Designing a minibinder against an HNH domain protein

A tyrosine stands on a helix of the target, an HNH domain-containing protein from Pseudomonadota, in a site that mixes phenylalanines and other nonpolar side chains with a few charged ones. All structures and outcomes here are computed rather than measured, reflecting how a structure prediction model judges each variant's interface.

Target sequence: MTEASKQPRSTYYQAFVRDKFRCVYCEKDILESFDSFAASHLDHLKPESARGPCEDVWNRVTACGVCNSLKGAYDPVPGEHVTEENFATAVANAKDYIQKKRHGEANTSYFRDYQYWLEESAKIKAQSKR

Starting binder, 78 residues: QEADEMLEQMEELLEEMEDDLDNEDDEAFERLFAEMMQYLPEFARSPLPSERQRAEFQRAFERFVRLLRRYQERRERQ

Predicted complex (target, then binder):
């Protein structure tokens, strides 16, 4: 018997819809531009390196490119699997880890590069004014 | 030619997705969303060569986002 009309929605679409197309870690709207969408990821909340399952909707979350990069292989639930019951806690743990990395404690060369190019851009714009 | 064929397929998918959304057929809409996802990454990796094609893609993507917003809003009302 073929059961096509009642198939569960794929993990991919269920995660995006659950997350309202927003990064669960920083709330960036991944649909604000094509570049944001193209850079986004359906992140493994518990990473594959820690054996997080790739087909469990509770282990997949919408992440912008920056948050995905900052999270890396961080495991928000060591020794456990992500489940519906601990999902909110796992996301909160990953979010906290990511936010700490964004704010310099883990050395964010991205932040230093950004500040540098902000200053250079302002100099270039000032040189172009008349 | 190959980029033009992909853009035409995207527009056909968008028309079908809009019909599915108007008919509140979530499963059909979501299947076509999956198909659209096959085309979008190709444009991220290789910029379209002409200004016309880039403008056409931008319009298609904006329509895609509008359909997803309608879908999301309807789902939230349920």
């Amino acid at each position: 018997m073929t059961e096509a009309s009642k198939q569960p929605r794929s993990t991919y679409y269920q995660a995006f819809v659950r997350d309202k197309f927003r990064c669960v870690y920083c709330e960036k709207d991944i649909l604000e531009s094509f570049d944001s969408f193209a850079a986004s990821h359906l992140d493994h909340l518990k990473p594959e390196s820690a054996r997080g399952p790739c087909e469990d909707v509770w282990n997949r979350v919408t992440a912008c490119g920056v948050c995905n990069s900052l999270k890396g292989a961080y495991d928000p639930v060591p020794g456990e699997h992500v489940t519906e019951e601990n999902f909110a806690t796992a996301v909160a743990n990953a979010k906290d880890y990511i936010q700490k990395k964004r704010h310099g404690e883990a050395n964010t060369s991205y932040f230093r590069d950004y500040q540098y190019w902000l200053e250079e851009s302002a100099k270039i714009k000032a040189q172009s004014k008349r | 030619q190959e980029a033009d064929e992909m853009l035409e397929q995207m527009e056909e998918l968008l028309e079908e997705m809009e019909d599915d959304l108007d008919n509140e057929d979530d499963e059909a809409f979501e299947r076509l969303f999956a198909e659209m996802m096959q085309y979008l990454p190709e444009f991220a990796r290789s910029p379209l060569p002409s200004e016309r094609q880039r403008a056409e893609f931008q319009r298609a993507f904006e329509r895609f986002v509008r359909l997803l917003r309608r879908y999301q809003e309807r789902r939230e009302r349920q």

The binder meets the target with its second and third helices. Each candidate adds substitutions to the running best, which at first is the starting design. Residues of the target are always labelled as such, and all others belong to the binder.

The first candidate combines R31N and P41F on helix 2 with Y71W on helix 3. Neither R31 nor P41 has a lasting contact, and Y71 only grazes target V17. The combination is predicted to be beneficial and becomes the running best. N31 stays out of contact, but F41 lies against target Y12 and F37, W71 rests on target V17, and A44 gains target A38. Both new rings plausibly help by burying more nonpolar surface.

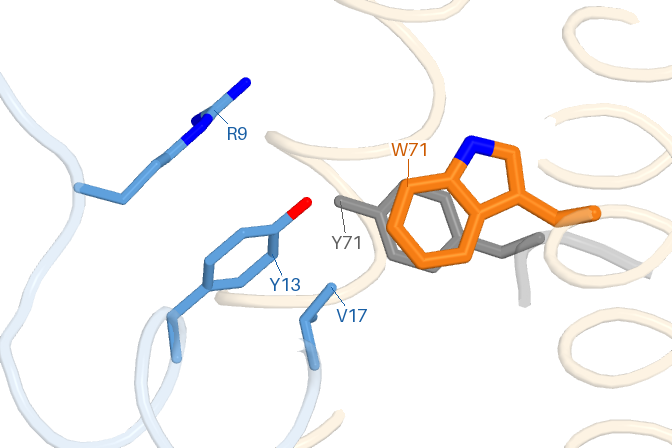
Y71W near target R9, Y13 and V17, with the old side chain gray, the new one orange and target residues blue. Throughout, dashed lines are the polar contacts of just the one model drawn; the discussion ignores those that don't recur across predictions.

Next come E30F and F57L. E30 lies against target R9 and Y13, forming a salt bridge with the arginine, while F57 on helix 3 touches target F34. The modelled interaction gets much stronger, and both substitutions carry forward. F30 now covers target Y13, Q14 and V17, L57 keeps target F34, and M37 and Q38 gain target Y13. Broader packing around the tyrosine seems to outweigh the lost salt bridge, though L57 may contribute too.

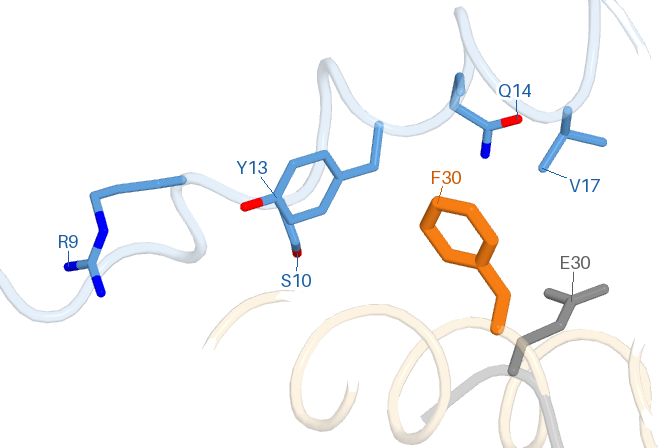
E30F with target R9, S10, Y13, Q14 and V17.

A34V alters an alanine that sits against target S10 and Y13, and E76D shortens a glutamate paired with target K20. Together they are predicted to be neutral, so the running best stands. V34 keeps the same neighbours and D76 keeps the salt bridge, suggesting that these modest changes preserve each position's role.

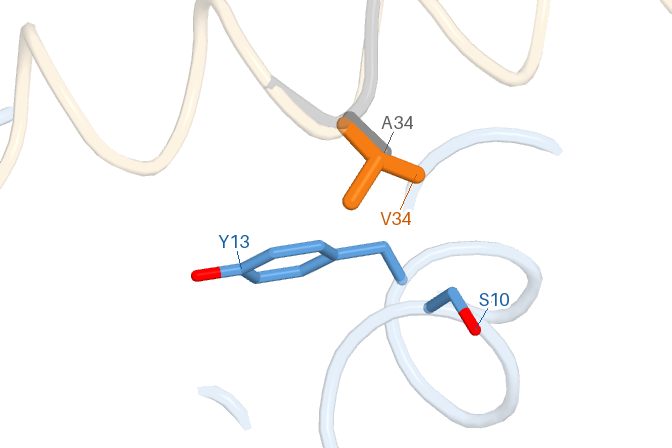
A34V beside target S10 and Y13.

Another candidate carries F30Y, A34G and R69P. F30 covers target Y13, Q14 and V17, A34 meets target S10 and Y13, and R69 forms a salt bridge with target D29. The candidate is predicted to bind more weakly and is set aside. Y30 and G34 only brush the target, P69 loses the bridge, and F33 loses target Y13. Glycine and proline both tend to destabilize helices, which may compound the poorer packing.

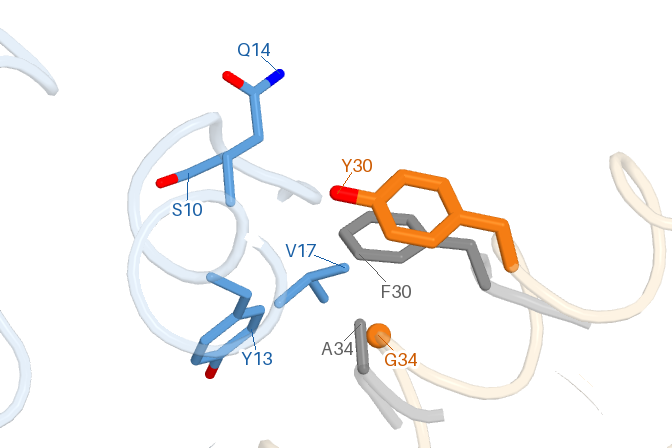
F30Y and A34G with target S10, Y13, Q14 and V17.

F30M replaces that same ring on target Y13, Q14 and V17, alongside A44V and Q72N, whose original residues touch target A38 and F21 respectively. By the model, this candidate is far less likely to bind, and it is dropped. V44 adds target F34, but M30 and N72 have no stable partners, Q38 loses target Y13, and F41 loses target F16. A flexible methionine may be a poor stand-in for a flat ring, and asparagine may be too short.

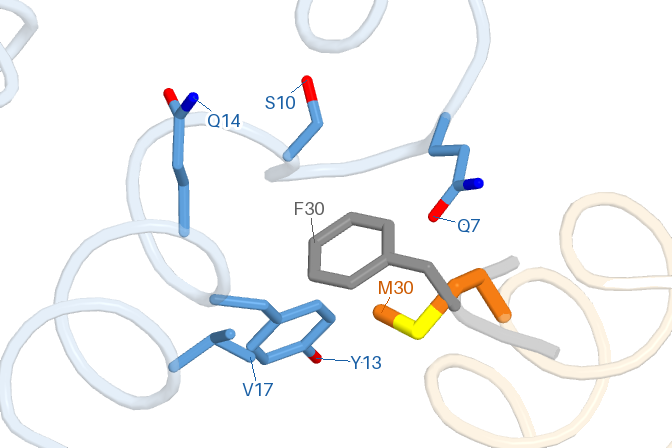
F30M with target Q7, S10, Y13, Q14 and V17.

Q38I, L40I and F61L come together. Q38 hydrogen-bonds to target R9 and leans on target R9 and Y13, L40 touches target F34 and F37, and F61 spans target L31, S33, F34 and F37. The set is predicted to be strongly deleterious and is discarded. The model cannot place this binder reliably, so there are no new contacts to interpret. Losing a hydrogen-bonding group and a broad ring at once could be responsible.

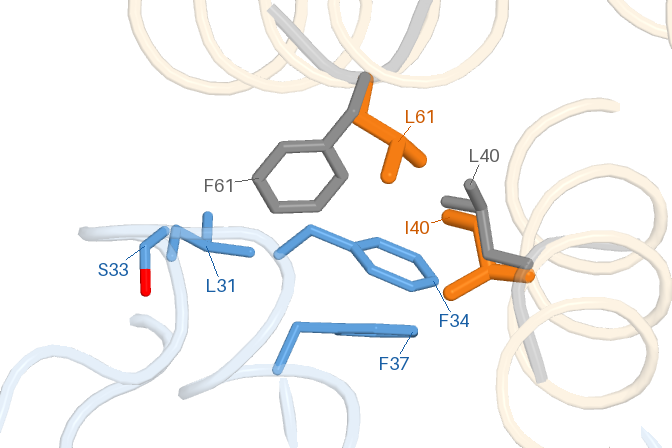
F61L and L40I laid onto the earlier design's pose, with target L31, S33, F34 and F37.

The following candidate makes F33P, Q38H and F43Y, all on helix 2. F33 contacts target Y13, V17 and F21, Q38 engages target R9 and Y13, and F43 skims target F34. The modelled interaction gets weaker, leaving the running best in place. P33 keeps only target Y13, H38 and Y43 make no lasting contact, and F30 loses its packing, although M37 gains target F21 and A44 gains target F34. Proline may distort the helix enough to displace F30, a turn away.

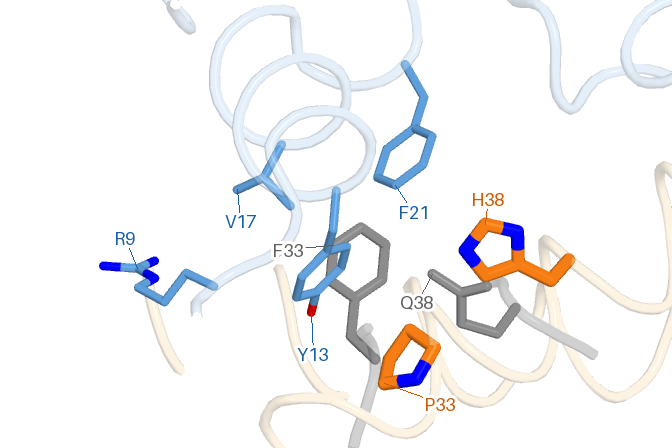
F33P and Q38H with target R9, Y13, V17 and F21.

On helix 3, L57T changes the leucine against target F34, and E76M changes the salt-bridge partner of target K20. Weaker binding is predicted, and neither is kept. T57 still reaches target F34, as A44 now does, but M76 has no settled contact. The cost could come from the missing charge pair, from a smaller, more polar residue beside an aromatic ring, or from both.

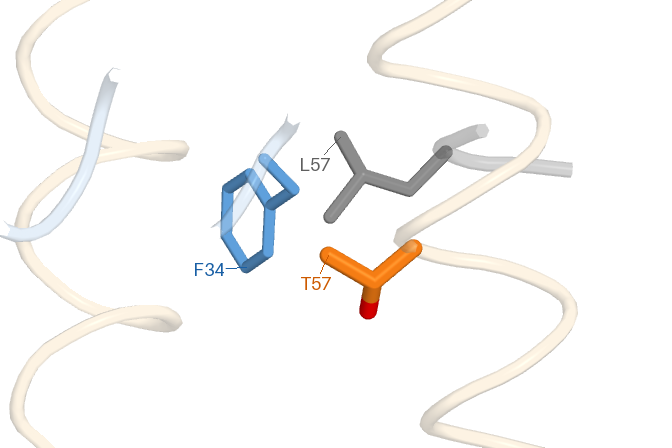
L57T beside target F34.

Q38L and F43I revisit the glutamine on target R9 and Y13 and the ring at the edge of target F34. The pair is predicted to be deleterious and is left behind. L38 retains target Y13 but cannot hydrogen-bond to target R9 through its side chain. I43 remains marginal, and A44 picks up target F34. The lost hydrogen bond is a plausible cause, though not an isolated one.

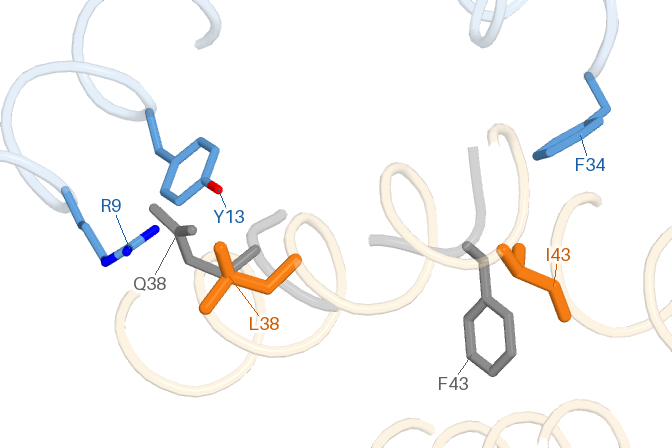
Q38L and F43I with target R9, Y13 and F34.

M37V and F41V affect residues one helical turn apart, both lying against target Y13, F16 and F37. This candidate is predicted to bind much more weakly and goes no further. V37 merely grazes target F37, V41 has no regular partner, Q38 loses target Y13, and the E76 salt bridge disappears. Valine is probably too short to reach this aromatic cluster from either position.

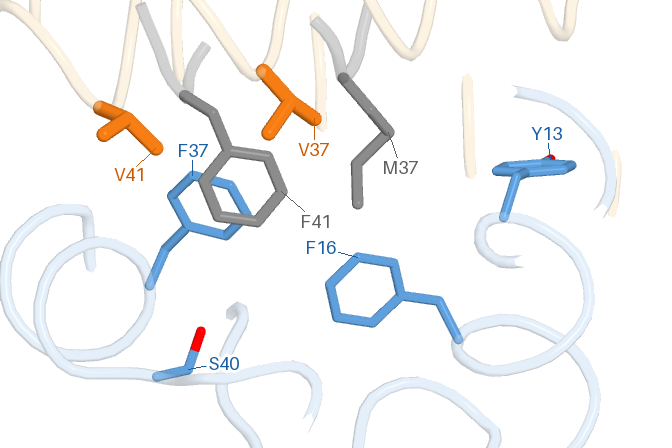
M37V and F41V with target Y13, F16, F37 and S40.

F33M is paired with R75L. F33 sits against target Y13, V17 and F21, while R75 just brushes target V17. The model finds this candidate more likely to bind, and it becomes the running best. M33 touches only target V17 and L75 has no consistent contact, yet M37 gains target F21, and L68 and R69 gain target L31. Methionine may let its neighbours settle closer. Removing R75, which lies near the similarly charged target R9 in the starting design, may also help.

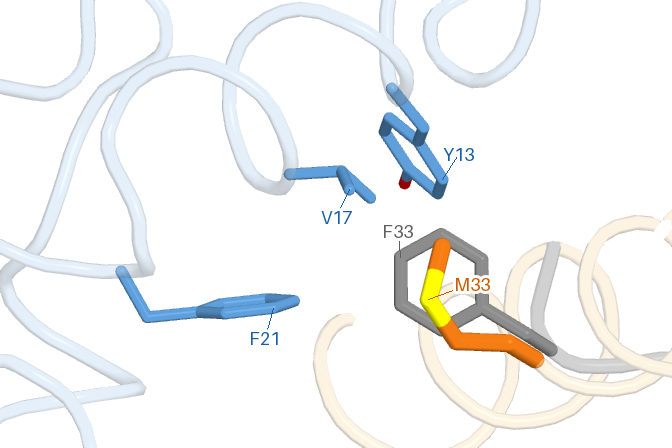
F33M with target Y13, V17 and F21.

A44G removes a methyl group resting on target A38, and R54Y changes a residue with no regular target contact. Predicted binding is about the same, so the running best is retained. G44 lightly touches target F34 and A38, and Y54 stays clear. The alanine's small contact appears dispensable here.

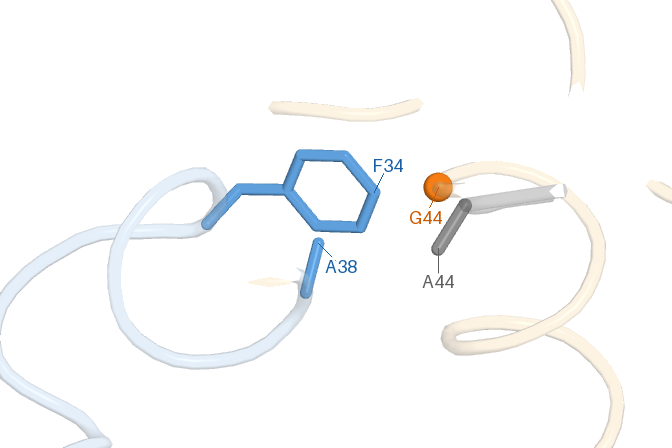
A44G near target F34 and A38.

F61H arrives with E76D. F61 spans target L31, S33, F34 and F37, and E76 pairs with target K20. The modelled interaction weakens, and the candidate is passed over. H61 keeps only target S33 and F34, D76 scarcely reaches target K20, and R69 loses target L31. Since E76D is tolerated in an earlier pairing, suspicion falls on the smaller, more polar histidine in a largely nonpolar patch.

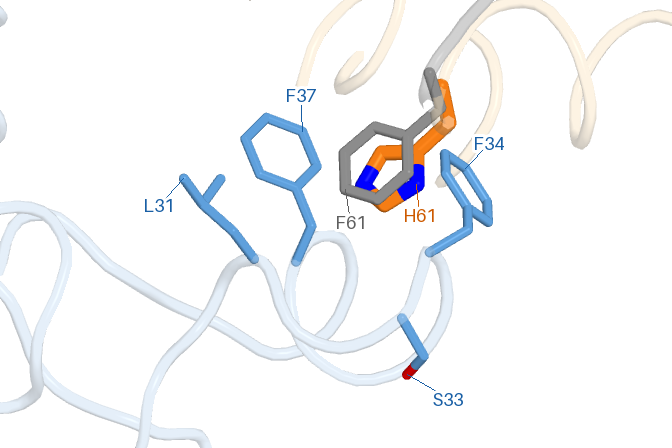
F61H with target L31, S33, F34 and F37.

R59E and A60N change adjacent residues of helix 3, neither in sustained contact with the target. The effect is predicted to be neutral, and they are not carried forward. E59 and N60 also stay off the interface, which probably explains why even a charge reversal matters little.

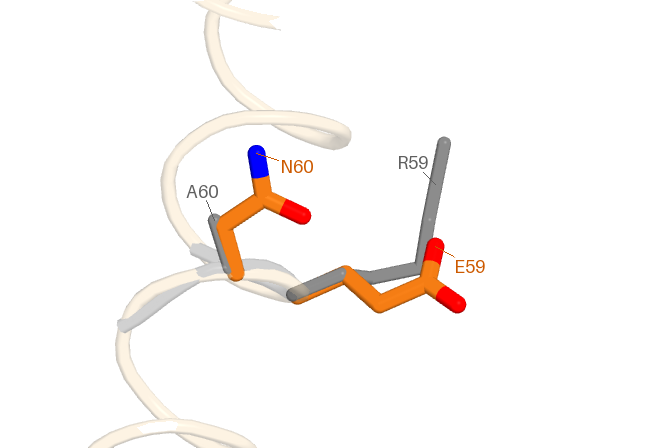
R59E and A60N, with no target residue close enough to be drawn.

A34M and F61M put methionine in place of the alanine on target Y13 and the ring on target L31, S33, F34 and F37. Binding becomes far less likely, by the model, and the running best holds. No dependable placement emerges, so contacts cannot explain the result. Crowding at position 34 and loss of the ring at position 61 are both possibilities.

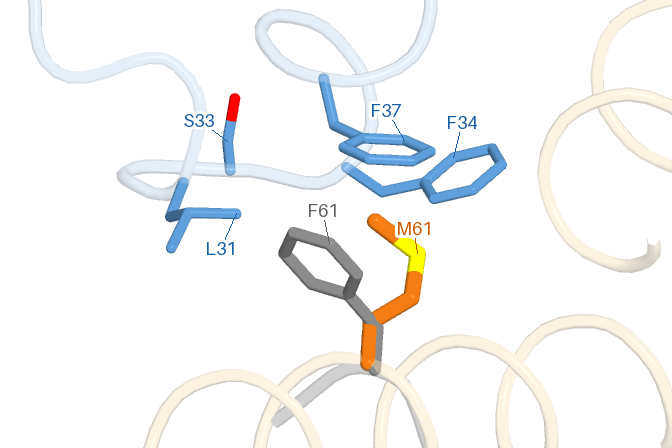
F61M laid onto the earlier design's pose, with target L31, S33, F34 and F37.

With M33Y and R69K, the residues replaced are a methionine on target V17 and an arginine that pairs with target D29 while leaning on target L31. The prediction is strongly deleterious, so both are dropped. The bound arrangement is again too uncertain to read. Lysine keeps the positive charge, so the cause may instead be its different shape or tyrosine's bulk and hydroxyl group.

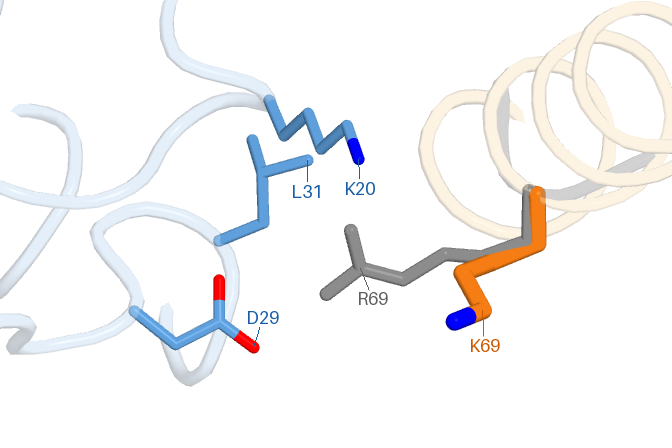
R69K laid onto the earlier design's pose, with target K20, D29 and L31.

A34L enlarges the alanine against target Y13, while R45N removes a positive charge close to target R9. The modelled interaction gets much weaker, and the pair is not adopted. L34 still touches target Y13, but F30 no longer does, and N45 has no lasting contact. Relieving charge repulsion would ordinarily help, so the likelier explanation is that leucine crowds F30 away from the tyrosine.

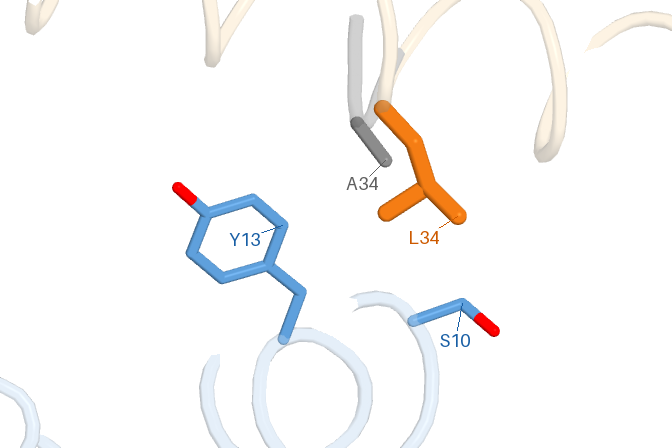
A34L beside target S10 and Y13.

A further candidate joins L40I, F61Y and V65A. L40 touches target F34 and F37, F61 shares those partners plus target L31 and S33, and V65 meets target L31. Much weaker binding is predicted, and the running best is unchanged. I40 keeps its contacts and Y61 hydrogen-bonds to the backbone of target L31 and S33, but A65 hardly reaches target L31. The binder shifts, with F30 and M33 losing target V17 and M37 losing target F21. Accommodating the hydroxyl, or shrinking position 65, may pull helix 2 out of place.

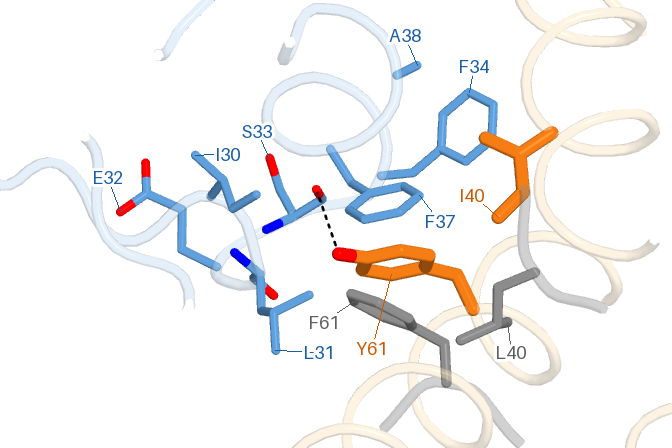
F61Y and L40I with target I30, L31, E32, S33, F34, F37 and A38.

The overall best design is the one reached with F33M and R75L, which also carries E30F, R31N, P41F, F57L and Y71W. It is predicted to bind much more tightly than the start, and its interface is modelled with confidence.

Final sequence: QEADEMLEQMEELLEEMEDDLDNEDDEAFFNLMAEMMQYLFEFARSPLPSERQRAELQRAFERFVRLLRRWQERLERQ

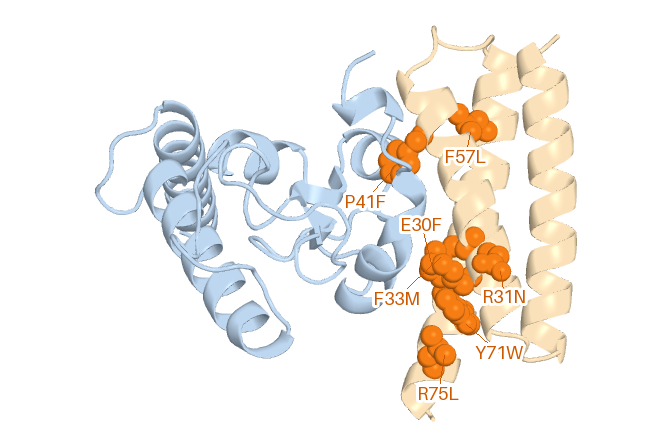
The whole final complex, with the target pale blue, the binder pale orange and side chains that differ from the start as orange spheres.

Against this target, the predictions favor broad nonpolar coverage from both helices, although no substitution is tested alone and each position's preference is therefore an inference. On helix 2, they favor phenylalanine at 30 over target Y13, Q14 and V17, with M37 and F41 long enough to reach target Y13, F16 and F37, and L40 against target F34 and F37. Position 33 fares best with methionine, position 34 with a small side chain such as alanine or valine, and position 38 with glutamine.

On helix 3, the predictions favor keeping phenylalanine at 61, since every candidate replacing it fares worse. Nonpolar residues support it, with L57 on target F34, V65 and L68 on target L31, and W71 on target V17. R69 and an acidic residue at 76 supply salt bridges to target D29 and K20. Positions 54, 59 and 60 lie off the interface and appear tolerant. The changes to avoid, by the model, are prolines within these helices, short side chains at 37 and 41, long ones at 34, and polar rings at 30, 33 or 61, where even new hydrogen bonds may not repay lost packing.